Side-chain replacements in a minibinder against the copper resistance protein CopC

The starting design is an 81-residue minibinder that lays its first and third helices across the strands and adjoining loops of CopC, a copper resistance protein from Betaproteobacteria. All structures here are computed, so every effect on binding is a prediction and not a measurement.

The target sequence is: MKAKTLALSVLLAFSGFAFAGPDDHTPKHGGIFVEGKAADVEVVAKPELIQVYVYDHGKPAKLDGAKGKLTLLNGNQKTEAELAPAGDKLEAKGSFKVAKGTKGIALVTLAGKPAFTARFEVK

The starting binder sequence is: QPLLSREEMLRFLNEQGNIQLESYQEAGGLLTKEDMFEIIEEVIEEVERGDYESPREAYFALAEVLEDKVVRRRARKAAQQ

A model of the two together, with the target as the first chain:
Amino acid sequence: MKAKTLALSVLLAFSGFAFAGPDDHTPKHGGIFVEGKAADVEVVAKPELIQVYVYDHGKPAKLDGAKGKLTLLNGNQKTEAELAPAGDKLEAKGSFKVAKGTKGIALVTLAGKPAFTARFEVK
Amino acid sequence: QPLLSREEMLRFLNEQGNIQLESYQEAGGLLTKEDMFEIIEEVIEEVERGDYESPREAYFALAEVLEDKVVRRRARKAAQQ
């Protein structure tokens, strides 16, 4: 019984960590915040799911018709996955190595706009 | 570890560049396939001359240099209007 309670407490602690602060450039989902030329992004990298939140002037960007390509770089290995809209973010499902030091490239196309690139590193 | 081969660089840049070209053309921009081909060749030449600690840093450089050259080429073509 206590193991179930500890696991729940750990999950709640991670959720609390995701709320870092109120300003437009603070991670809102506990991810890696990356300023871009066309938009800002927040990357939440999990072993089986990578989520990319896109912000236009601090507000969530419209993702209808959006798409993207994720590239993860681990040593000599390159892993690629499609990013597809899922509500308020883009998602890539798969099996990902997301250890500290993993680098990645998210290439995002919003409907009717030129693609933009966000480069990130897992901390 | 060995740096990226020219073939690996071409595969990466062709894939990334095709996505960017398509999106730019759909947005009504002036960038052509010929422009992208020239940009890709310039990116490879620049990255091949660089000093990198690992293949990861080379991929990051490829992405960074590609983006910079696309933005510059778009601006140059827009100014010719």

The binder's Phe12, Ile19, Tyr59 and Phe60 cover a hydrophobic patch formed by target Leu73, Ile105 and Leu107. Around it, binder Glu15 and Glu57 form salt bridges with target Lys69 and Lys103, respectively. Each round makes one replacement in the parent, the best design so far, which changes only when a variant outranks it.

Round 1 makes Arg11→Asp in the first helix, where the arginine has no stable partner on the target. The replacement is predicted to favor binding, and the variant becomes the parent. Asp11 grazes target Lys78, while binder Pro55 and Glu67 gain contacts with target Asn76 and Lys37. Reversing the charge probably suits this lysine-rich surface.

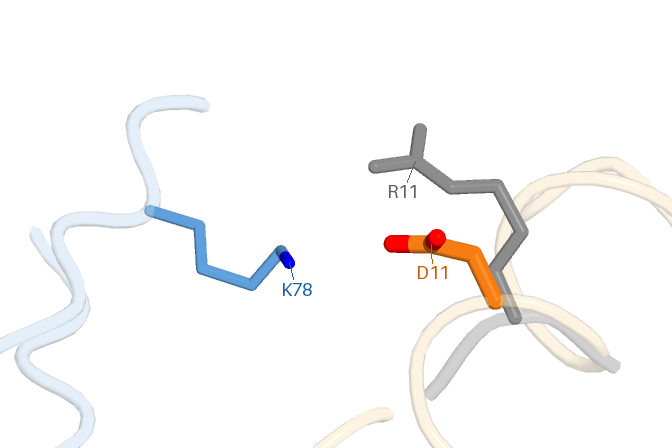
Arg11→Asp beside target Lys78, with the old side chain in gray, the new one in orange and the target in blue. Dashes in these pictures mark polar contacts in a single prediction; some don't hold up in repeat predictions, and the text doesn't count them.

Round 2 makes Glu67→His in the third helix, where the glutamate rests against target Lys37 and hydrogen-bonds to Thr117. As a result, predicted affinity falls sharply, and the parent stays. The variant cannot be placed reliably, so its contacts are unknown. A largely neutral ring may be a poor substitute for a carboxylate near a lysine and a hydroxyl.

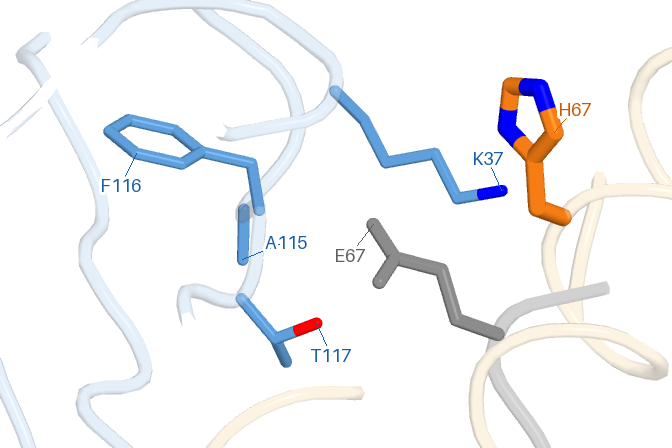
Glu67→His, laid onto the parent's pose, with target Lys37 and Thr117.

In round 3, Arg56→Ala shortens a third-helix side chain that lies along target Leu73, Asn74, Gly75 and Lys103 and hydrogen-bonds to the backbone of Gly101. Our model suggests that this greatly enhances recognition, and it is carried forward. Ala56 keeps only Leu73 and Lys103. Removing bulk and positive charge beside Lys103 plausibly outweighs the lost contacts.

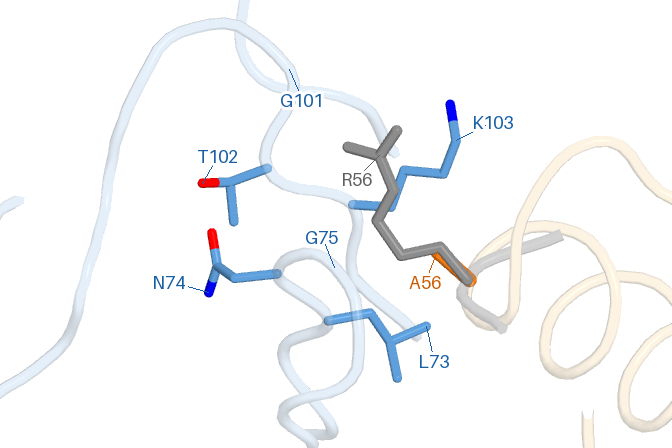
Arg56→Ala among target Leu73, Asn74, Gly75, Gly101 and Lys103.

Round 4, Tyr59→Phe, removes the hydroxyl from a third-helix ring that contacts target Leu73 and Lys78. Relative to the parent, the variant is expected to bind far worse and is set aside. The binder shifts, and Phe59 meets Leu73 and Ile105. The hydroxyl may help orient the ring toward Lys78, although no hydrogen bond is seen.

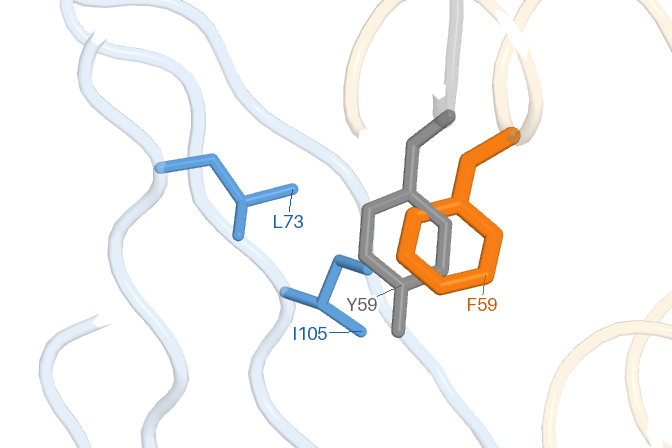
Tyr59→Phe near target Leu73 and Ile105, with the parent laid onto the variant's pose.

Round 5 makes Asp68→Gln in the third helix, where the aspartate only brushes target Lys37. The replacement has a roughly neutral influence on predicted binding, and Asp68 stays. Gln68 finds no lasting partner, suggesting that so marginal a contact contributes little in this parent.

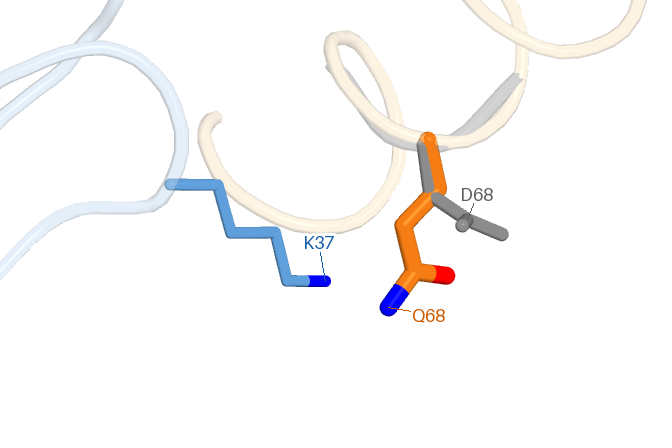
Asp68→Gln beside target Lys37.

In round 6, Ser23→Gly removes a first-helix side chain that sits against target Pro114 and hydrogen-bonds to the backbone of Ala115. Computed affinity decreases as a result, and serine is kept. Gly23 merely skims Thr109 and the Lys113 to Ala115 loop. The lost hydrogen bond and glycine's poor helix propensity probably outweigh a new salt bridge from binder Glu22 to target Lys67.

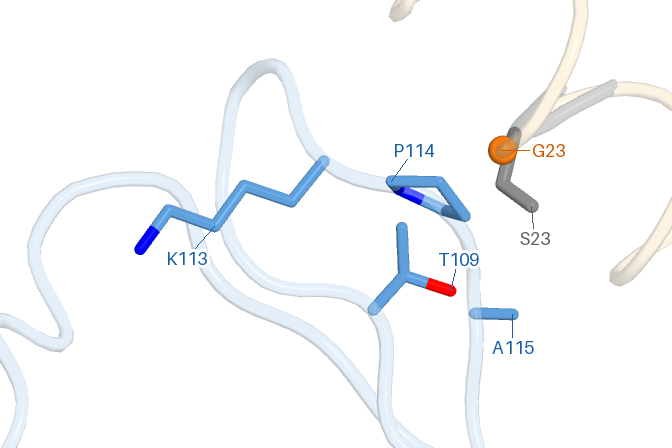
Ser23→Gly with target Thr109, Lys113, Pro114 and Ala115.

Round 7 makes Asp11→Trp, replacing an aspartate that in the current parent forms a salt bridge with target Lys78. The model suggests that this hinders recognition, so Asp11 remains. The indole lies against target Lys78 and Glu80 but cannot form an ion pair. Charge appears more useful here than added surface.

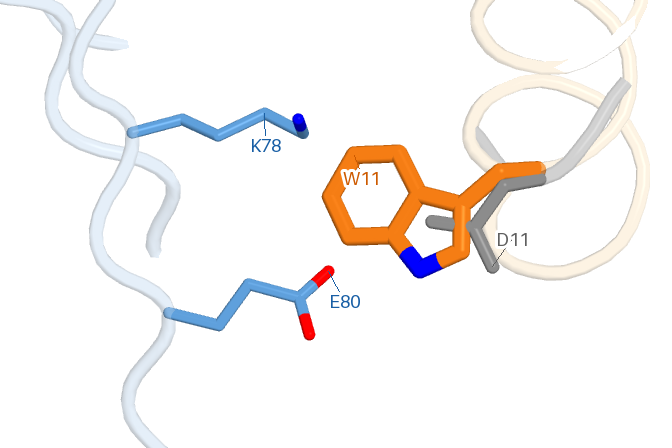
Asp11→Trp with target Lys78 and Glu80.

Round 8, Ile19→Leu, alters a first-helix residue resting on target Lys69 and Leu107. Compared with the parent, the variant is predicted to bind worse and is dropped. Leu19 touches the same residues, and binder Glu22 gains a salt bridge to target Lys67. The contacts do not explain the result, though isoleucine's branching may fit more closely.

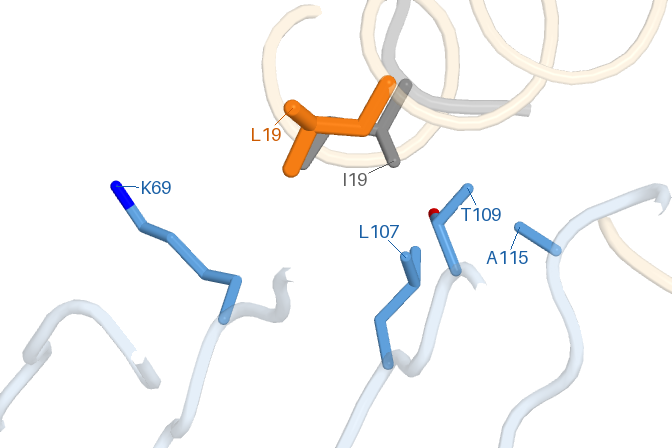
Ile19→Leu with target Lys69, Leu107, Thr109 and Ala115.

Round 9 makes Glu57→His in the third helix, where the glutamate forms a salt bridge with target Lys103. In the model this replacement strongly disfavors binding, and it is not kept. His57 scarcely reaches the lysine, and the binder changes position. The ion pair probably helps locate this end of the helix.

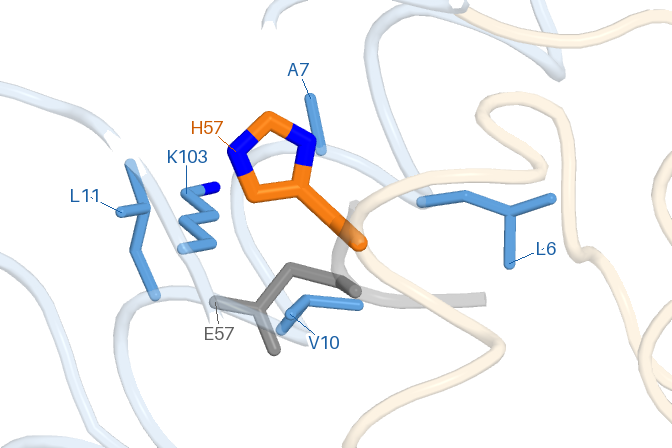
Glu57→His with target Leu6, Ala7, Val10, Leu11 and Lys103, the parent being laid onto the variant's pose.

In round 10, Phe12→Val shrinks a first-helix residue that covers target Thr71 and Ile105. Predicted affinity drops steeply as a result, and Phe12 stays. Val12 touches target Lys78 instead, and binder Ile19 loses contact with target Lys69. Valine is probably too short to reach the hydrophobic patch.

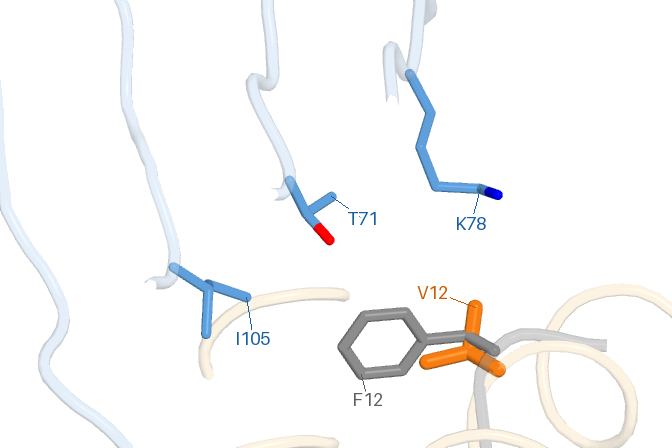
Phe12→Val with target Thr71, Lys78 and Ile105.

Round 11, Phe12→Tyr, adds a hydroxyl to that same ring over target Thr71 and Ile105. Our model suggests that recognition is essentially unaffected, and the parent stands. Tyr12 loses Thr71 but keeps Ile105. Together with the valine result, this implies that an aromatic ring reaching Ile105 is what matters.

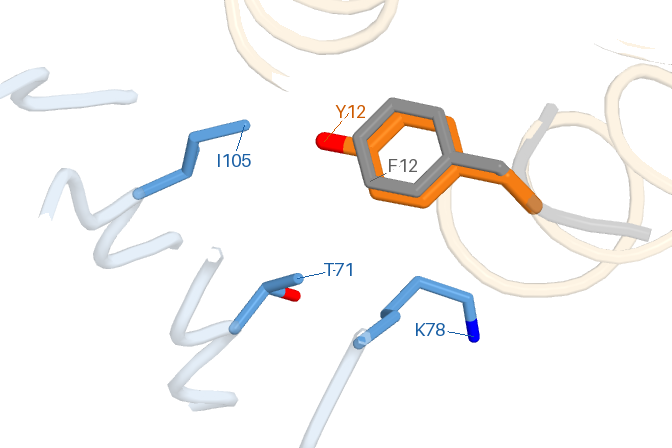
Phe12→Tyr with target Thr71, Lys78 and Ile105.

Round 12 makes Ser23→Tyr, where the serine nestles against target Pro114 and Ala115. Relative to the parent, the variant is expected to bind much worse and is discarded. Tyr23 contacts target Lys67 and Thr109 instead, hydrogen-bonding to the Lys67 backbone. Binder Ala27 loses target Lys113 and Pro114, and binder Ala56 loses Lys103, so the large ring seems to pry the helix from the loop.

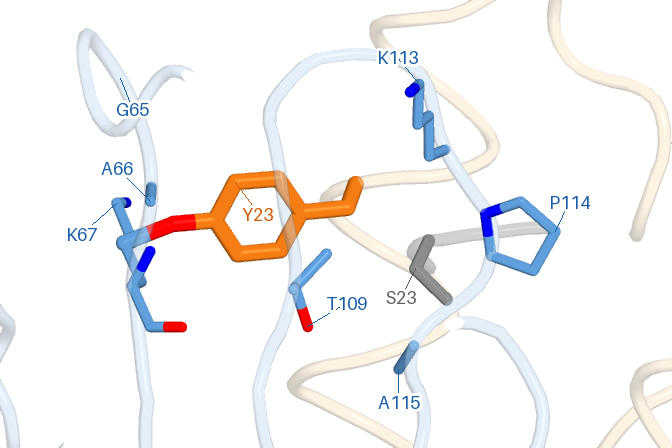
Ser23→Tyr with target Lys67, Thr109, Lys113, Pro114 and Ala115.

In round 13, Glu57→Trp replaces the salt-bridge partner of target Lys103 with an indole. The replacement is predicted to disfavor binding strongly, and Glu57 remains. No dependable bound arrangement emerges. Since histidine also fares badly here, the missing negative charge is a likely common cause.

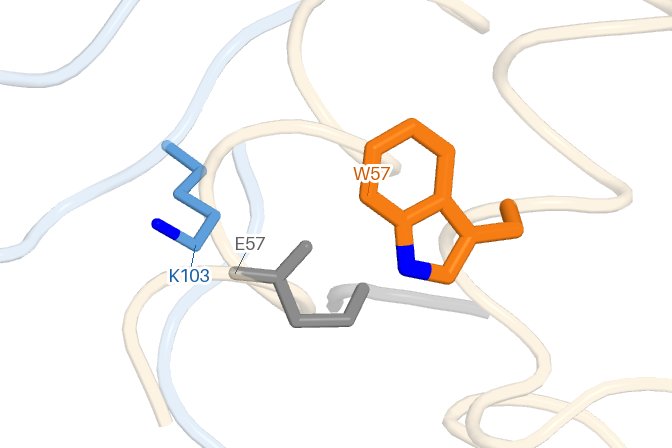
Glu57→Trp, laid onto the parent's pose, beside target Lys103.

Round 14 makes Gln16→Trp in the first helix, where the glutamine leans on target Leu107. As a result, modelled affinity decreases, and the parent is unchanged. Trp16 spreads over target Lys69, Ile105 and Leu107, while binder Phe60 loses target Gly104. The extra bulk may disturb neighboring packing by more than its own contacts repay.

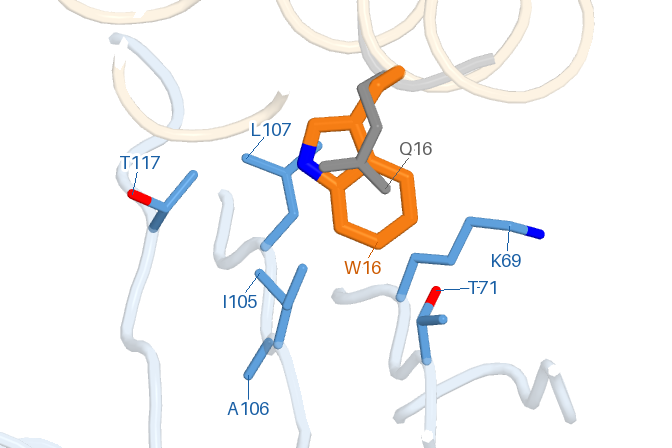
Gln16→Trp with target Lys69, Ile105 and Leu107.

Round 15, Phe60→Gln, replaces a third-helix ring that touches target Leu73, Lys103, Gly104, Ile105 and Arg119. The model suggests little effect on recognition, and Phe60 is retained. Gln60 still lies against Lys103, Ile105 and Arg119, and it hydrogen-bonds to the backbone of target Gly104 and Phe120. These bonds apparently compensate for the lost aromatic packing.

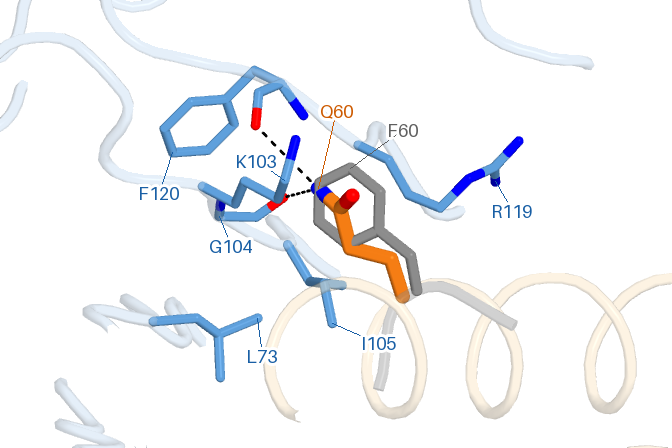
Phe60→Gln with target Leu73, Lys103, Gly104, Ile105, Arg119 and Phe120.

Round 16 makes Ala56→Trp, where the alanine contacts target Leu73 and Lys103. Against the parent, the variant is predicted to bind far worse, so alanine stays. Trp56 keeps both neighbors, but binder Glu57 loses its packing and salt bridge with Lys103, and binder Phe60 loses target Gly104. As with arginine, a large side chain here probably crowds the interface.

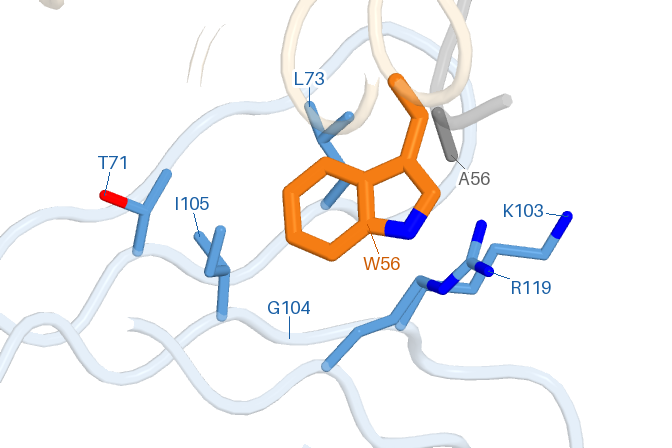
Ala56→Trp with target Leu73, Lys103, Gly104 and Ile105.

In round 17, Tyr59→Leu exchanges the ring lying on target Leu73 and Lys78 for an aliphatic side chain. This heavily disfavors binding in the model and is not adopted. The variant's placement is too uncertain to assign contacts. Given the phenylalanine result, hydrophobicity alone seems insufficient, and tyrosine's length and polar tip may both count.

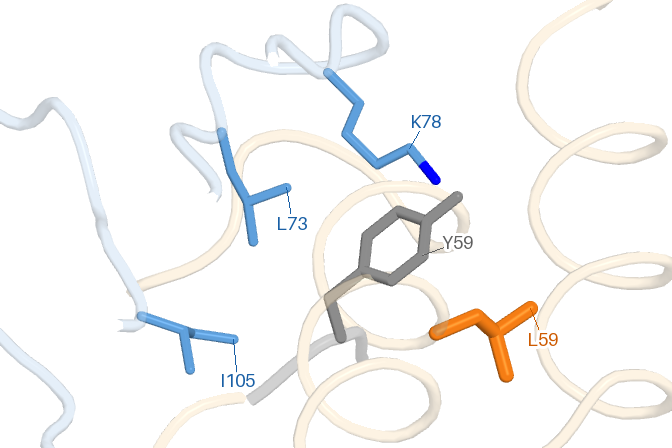
Tyr59→Leu with target Leu73, Lys78 and Ile105.

Round 18 makes Arg74→Ala in the third helix, where the arginine makes only glancing contact with target Pro114. As a result, predicted affinity increases, and the variant becomes the parent. Ala74 has no persistent target contact, so direct interactions do not explain the gain. Removing a positive charge near a basic surface may reduce repulsion.

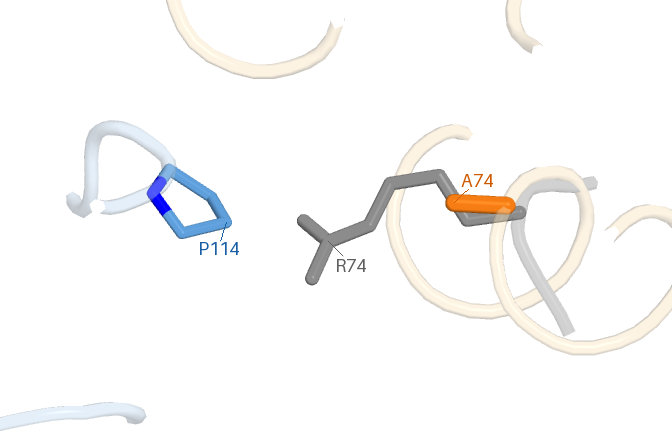
Arg74→Ala beside target Pro114.

The best design of the series combines Arg11→Asp, Arg56→Ala and Arg74→Ala. It ranks far above the start in predicted binding, and its interface is modelled with confidence.

Its sequence is: QPLLSREEMLDFLNEQGNIQLESYQEAGGLLTKEDMFEIIEEVIEEVERGDYESPAEAYFALAEVLEDKVVRRAARKAAQQ

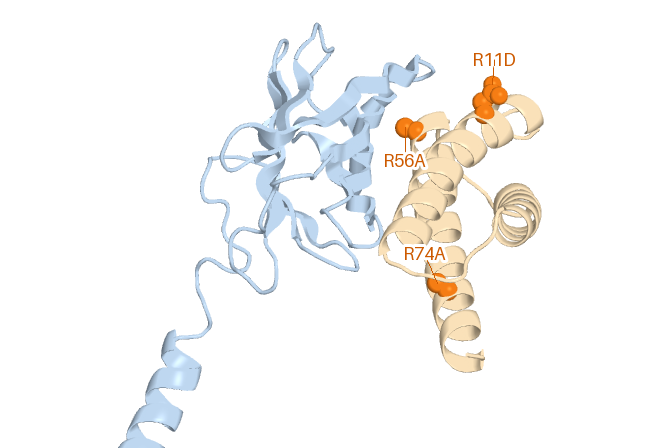
The whole final complex, with the target in pale blue, the binder in pale orange and the side chains from Arg11→Asp, Arg56→Ala and Arg74→Ala as orange spheres.

The predictions favor a binder that covers the target's Leu73, Ile105 and Leu107 with closely fitted side chains. On the binder, this means phenylalanine or tyrosine at position 12, isoleucine over leucine at 19, and tyrosine over phenylalanine or leucine at 59. Position 60 accepts either phenylalanine or a glutamine that hydrogen-bonds to the target backbone. Close approaches call for small residues: alanine at 56, and at 23 a serine, which can bond to the backbone of target Ala115 where glycine does not.

Around the patch, the predictions favor acidic side chains facing the target's lysines, above all binder Glu57 near Lys103 and Glu67 near Lys37 and Thr117, with a smaller benefit from Asp11. They disfavor arginine at binder positions 11, 56 and 74, tryptophan at 11, 16, 56 and 57, and tyrosine at 23. On this surface, complementary charge and an uncrowded fit appear to count for more than added contact.